Student: The target is a porin family protein from an unclassified Sulfuricurvum, possibly just one domain of it: MILDYCMEQLMKKLALLGLLNVAMMASESGWYVGGDVGRTKEKDETSTGNHYSNTSTAYSAKIGYYFDNNVRGYAFYQHINRGDFAKPTNAYGGGCDYLFGDNAFKPFLGAIVGYSVYKNGNYKQDGLAYGGQVGINYGLNEHFSVDAGYRYLFSDATYKSGNYKEEITSFQSFFAGVNYKF

The starting design is a 64-residue minibinder: MTKEEYKEYLRENIPPPASPANTLGMLLVDVKFPGKSKEEQKAFKEELKKQFPQLADFIEKALQ

How does it sit?

Tutor: Every structure and binding effect here is computed, not measured. The binder's Lys7, Leu10, Arg11, Met26 and Val29, from its first two helices, gather around Phe85 in a target loop. Between those helices, the binder's Pro16, Pro17 and Ala18 lie against the target's Tyr118, Tyr123, Tyr159 and Glu166. Binder Ser19 hydrogen-bonds to target Glu42 and Asp44, and binder Pro20 rests on target Tyr52. This is our template until a variant beats it.

Student: Does T23I help or hurt?

Tutor: It is predicted to hurt. The binder's Thr23, in helix 2, has no steady target contact, yet with isoleucine the complex cannot be placed reliably. The extra greasy bulk may fit poorly, but the contacts don't show why.

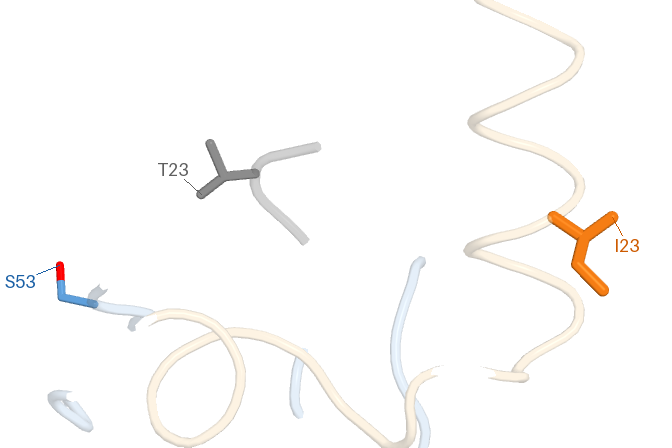
T23I overlaid on the template's pose near target Ser53, with the old side chain gray, the new one orange and target residues blue. In every panel, a dashed line is a polar contact in that particular model; some don't hold up in repeat predictions, and the text doesn't count them.

Student: Might the S19Q/T23I variant be expected to bind more poorly?

Tutor: Yes, poorer binding is expected, with no dependable pose. Glutamine replaces the serine that bonds to the target's Glu42 and Asp44, but T23I is harmful alone, so we cannot blame S19Q.

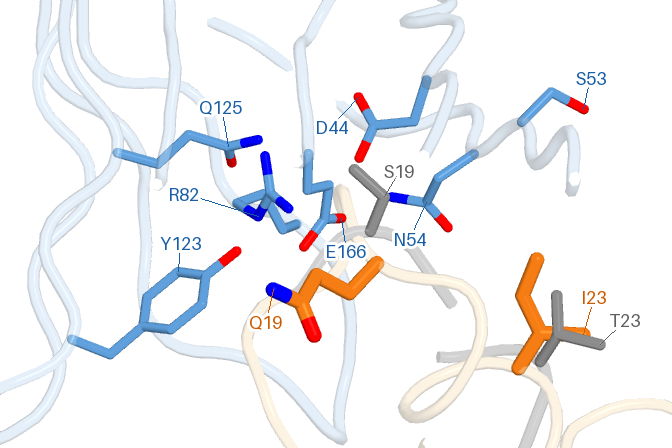
S19Q/T23I overlaid on the template's pose, with target Asp44, Ser53, Asn54 and Arg82.

Student: Does K7W confer improved recognition of the target?

Tutor: No, predicted recognition worsens. The binder's Lys7 in helix 1 leans on target Phe85. Tryptophan could in principle stack there, but the model settles on no clear arrangement. Perhaps the rigid ring fits less easily than a flexible lysine.

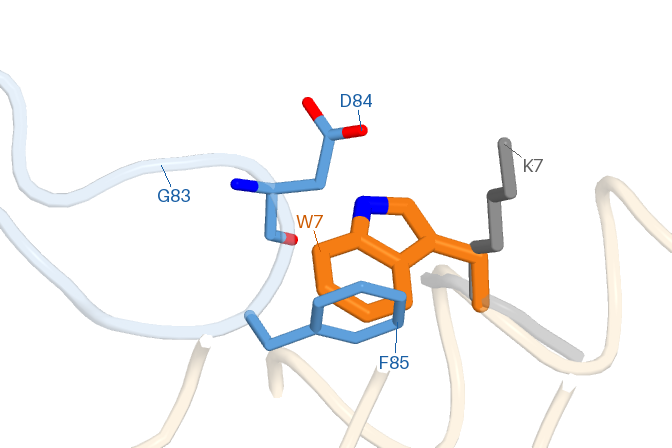
K7W overlaid on the template's pose, with target Gly83, Asp84 and Phe85.

Student: Is P17Y/S19Q a help or a hindrance?

Tutor: A hindrance, by prediction. It replaces both the binder's loop proline against target Glu166 and its hydrogen-bonding serine. The resulting pose is too uncertain to read, and the effects cannot be separated.

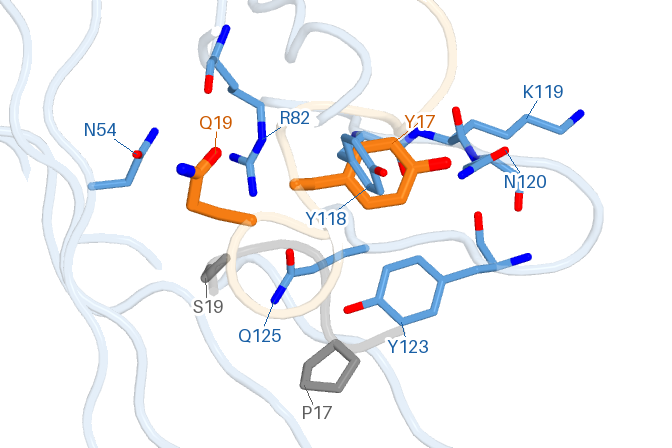
P17Y/S19Q overlaid on the template's pose, with target Asn54, Arg82, Tyr118 and Tyr123.

Student: Should we expect P17Y/A18G to bind more poorly?

Tutor: No; it should bind far better. Where the binder's Pro17 touches target Glu166, Tyr17 nestles against the target's Tyr123, Tyr159 and Tyr164. Binder Ala18 lies on target Tyr118, whereas Gly18 makes backbone hydrogen bonds to target Tyr123 and Glu166. Binder Ser19 also gains a bond to target Arg82, though the salt bridge from binder Glu12 to target Lys87 goes. Plausibly the ring suits this aromatic patch while glycine lets the loop adjust, but neither earns the credit alone. This becomes the template.

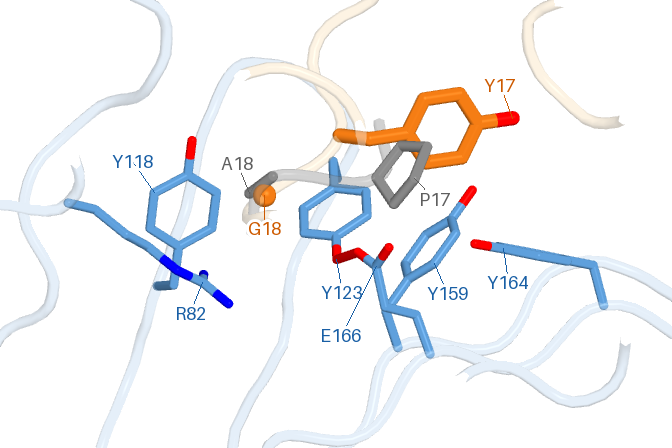
P17Y/A18G with target Tyr118, Tyr123, Tyr159, Tyr164 and Glu166.

Student: Does P20Q improve recognition?

Tutor: No; predicted recognition is about the same. The binder's Pro20, early in helix 2, touches target Tyr52 and Glu166. Glutamine keeps the Tyr52 contact and hydrogen-bonds to target Tyr164 and Glu166. However, binder Tyr17 leaves target Tyr159 and binder Gly18 loses its bond to target Tyr123, so gains and losses may cancel. The template keeps proline.

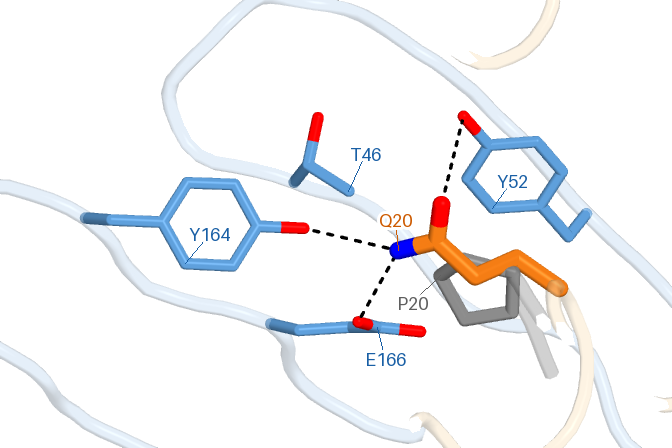
P20Q with target Thr46, Tyr52, Tyr164 and Glu166.

Student: Does P53L help or hurt?

Tutor: It hurts badly in the prediction. The binder's Pro53, in the loop after helix 3, rests on target Thr48, and leucine leaves no trustworthy pose. Proline's restricted backbone may hold that loop in shape.

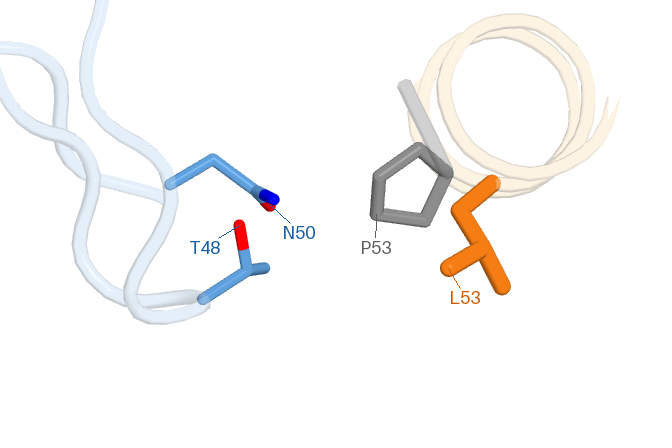
P53L overlaid on the template's pose, with target Thr48 and Asn50.

Student: Might Y17F/T23V bind more poorly?

Tutor: Yes, much poorer binding is expected. The binder's Phe17 touches the same target tyrosines as Tyr17, and its Val23 meets target Tyr52, as Thr23 does in this template. Yet binder Ser19 loses its hold on the target's Glu42, Asp44 and Arg82. Each change removes a hydroxyl, and either might disturb that neighboring polar network.

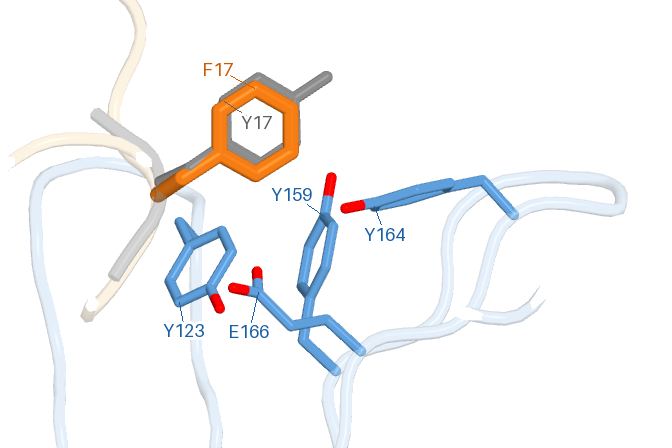
Y17F with target Tyr123, Tyr159, Tyr164 and Glu166.

Student: Does G25M/Q51M confer better recognition?

Tutor: No, computed recognition worsens sharply, and the binder's placement becomes uncertain. Its Gly25 in helix 2 only grazes target Phe85, while its Gln51 in helix 3 makes backbone hydrogen bonds to target Asn50 and Tyr52. Methionine has the same backbone groups, so crowding at the glycine is one guess, but either change could be responsible.

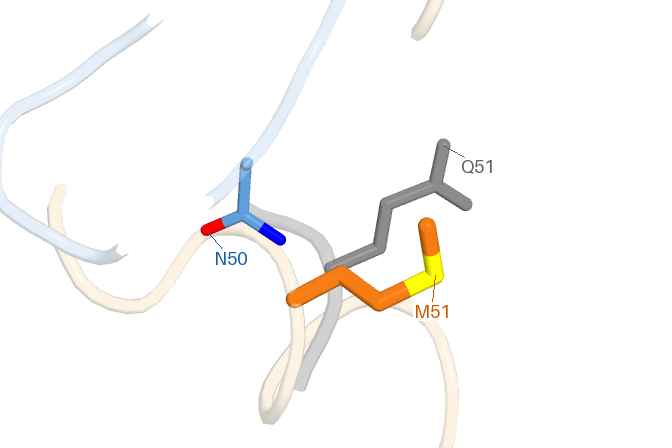
Q51M overlaid on the template's pose, with target Asn50.

Student: And Y17W: help or harm?

Tutor: Considerable harm is predicted. The binder's Tyr17 fits against target Tyr123, Tyr159 and Tyr164, while tryptophan yields no convincing pose. The patch may not accept a larger ring, or it may need the hydroxyl.

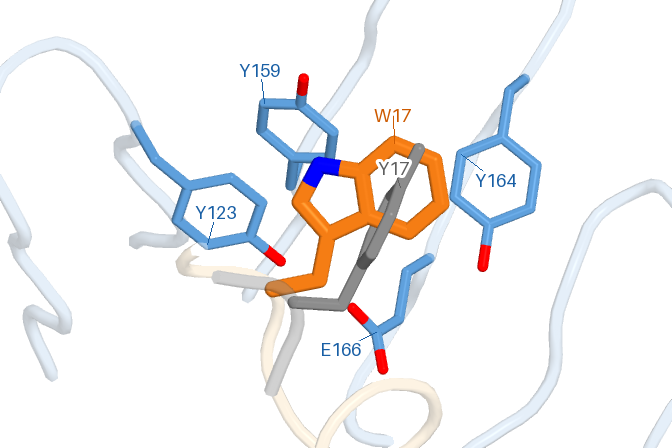
Y17W with target Tyr123, Tyr159, Tyr164 and Glu166.

Student: Would you expect poorer binding from P20S?

Tutor: No; it should bind better. The binder's Ser20 keeps proline's contact with target Tyr52 and hydrogen-bonds to target Glu166, which proline merely touches. Binder Tyr17 gains a backbone bond to target Tyr118, and binder Thr23 one to the backbone of target Ser53. The binder's Gly18 loses its bond to target Tyr123, and its Pro53 leaves target Thr48. Glutamine also reaches Glu166 without a net gain, so serine's compactness probably matters too. We carry P20S forward.

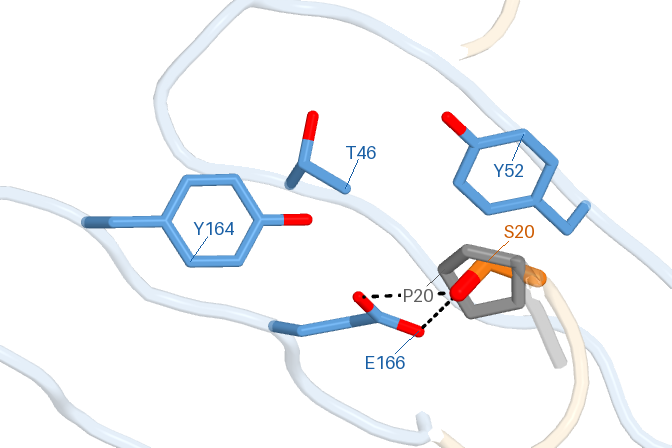
P20S with target Thr46, Tyr52, Tyr164 and Glu166.

Student: Does T23S improve recognition of the target?

Tutor: Yes, modelled recognition improves. The binder's Thr23 bonds to the backbone of target Ser53, whereas Ser23 lies against target Tyr52 instead. Losing a hydrogen bond hardly explains a gain. Since isoleucine does poorly here, as does the variant containing valine, I infer that a small, polar, unbranched side chain fits best. T23S joins the template.

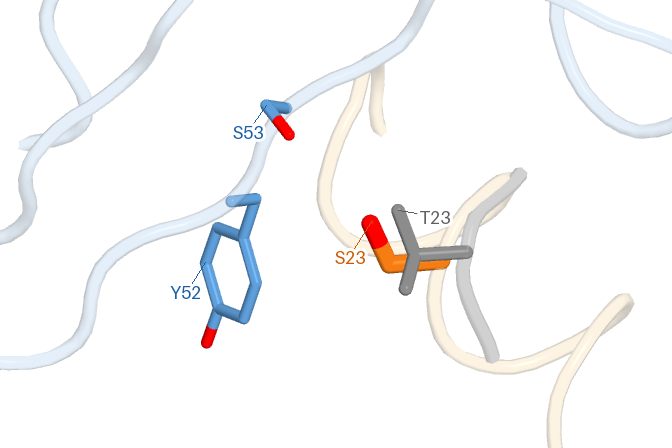
T23S with target Tyr52 and Ser53.

Student: Does I14W help or hurt?

Tutor: It is predicted to hurt greatly. The binder's Ile14, in the loop after helix 1, just brushes target Phe85, and with tryptophan no reliable pose emerges. So faint a contact explains little, though K7W likewise gains nothing from a large ring near Phe85.

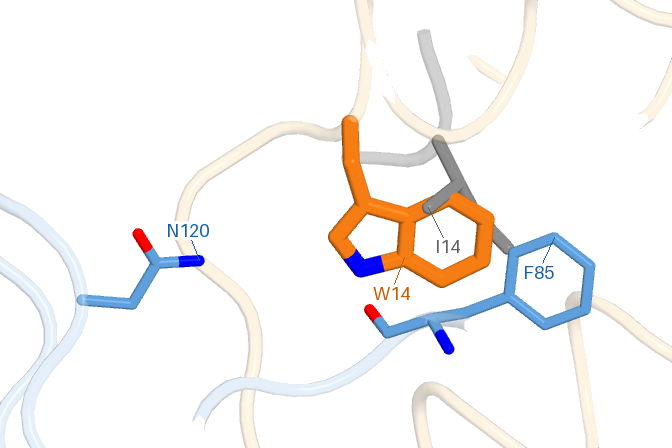
I14W overlaid on the template's pose, with target Phe85 and Asn120.

Student: Might S19Q alone be expected to weaken binding?

Tutor: No; binding should be stronger. The binder's Ser19 hydrogen-bonds to target Glu42, Asp44 and Arg82. Gln19 keeps a bond to Glu42, bonds to the backbone of Arg82, and spreads against the target's Glu42, Asp44, Tyr52, Ser53 and Asn54. Binder Pro53 returns to target Thr48, while binder Asn22 loses a bond to target Asn54. The longer amide seems to fill this polar site more fully. The earlier S19Q variants have different partner changes and lack Gly18, Ser20 and Ser23, so the benefit may depend on context. This is the new template.

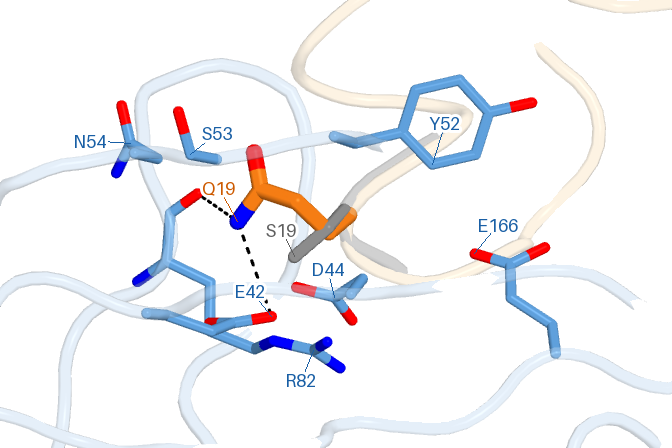
S19Q with target Glu42, Asp44, Tyr52, Ser53, Asn54 and Arg82.

Student: Does F52V confer improved recognition?

Tutor: No, predicted recognition is far worse. The binder's loop residue Phe52 lies against the target's Tyr52, and valine makes no lasting contact. Its neighbors suffer too: binder Gln51 loses its backbone bond to that tyrosine, and binder Pro53 leaves target Thr48. The ring apparently anchors this stretch.

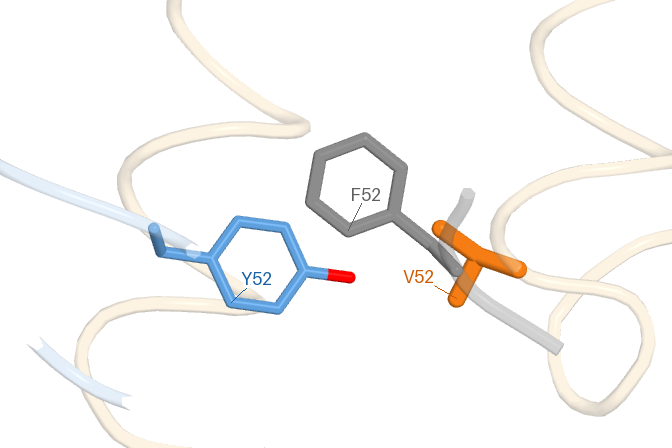
F52V with target Tyr52.

Student: Which design is best overall?

Tutor: The P17Y/A18G/S19Q/P20S/T23S variant has a confidently modelled interface and is predicted to bind far better than the start: MTKEEYKEYLRENIPPYGQSANSLGMLLVDVKFPGKSKEEQKAFKEELKKQFPQLADFIEKALQ

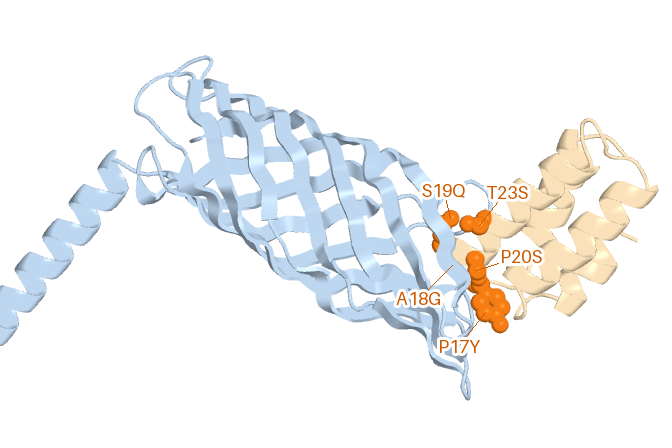
The whole final complex, with the target pale blue, the binder pale orange and side chains that differ from the start as orange spheres.

Student: So what does this target want from a binder?

Tutor: The predictions favor tyrosine at binder position 17, together with glycine at 18, against the target's Tyr123 and Tyr159. In that setting, they favor glutamine at 19 for the polar site around target Glu42 and Arg82, and small serines at 20 and 23 beside target Tyr52, with Ser20 bonding to target Glu166. They support keeping the binder's Phe52 and Pro53 against target Tyr52 and Thr48. Target Phe85 stays surrounded by the binder's Lys7, Leu10, Arg11, Asn22, Met26 and Val29.

They disfavor tryptophan at binder positions 7, 14 and 17, isoleucine at 23, valine at 52 and leucine at 53. Y17F/T23V and G25M/Q51M are also best avoided, though only the pairs can be judged.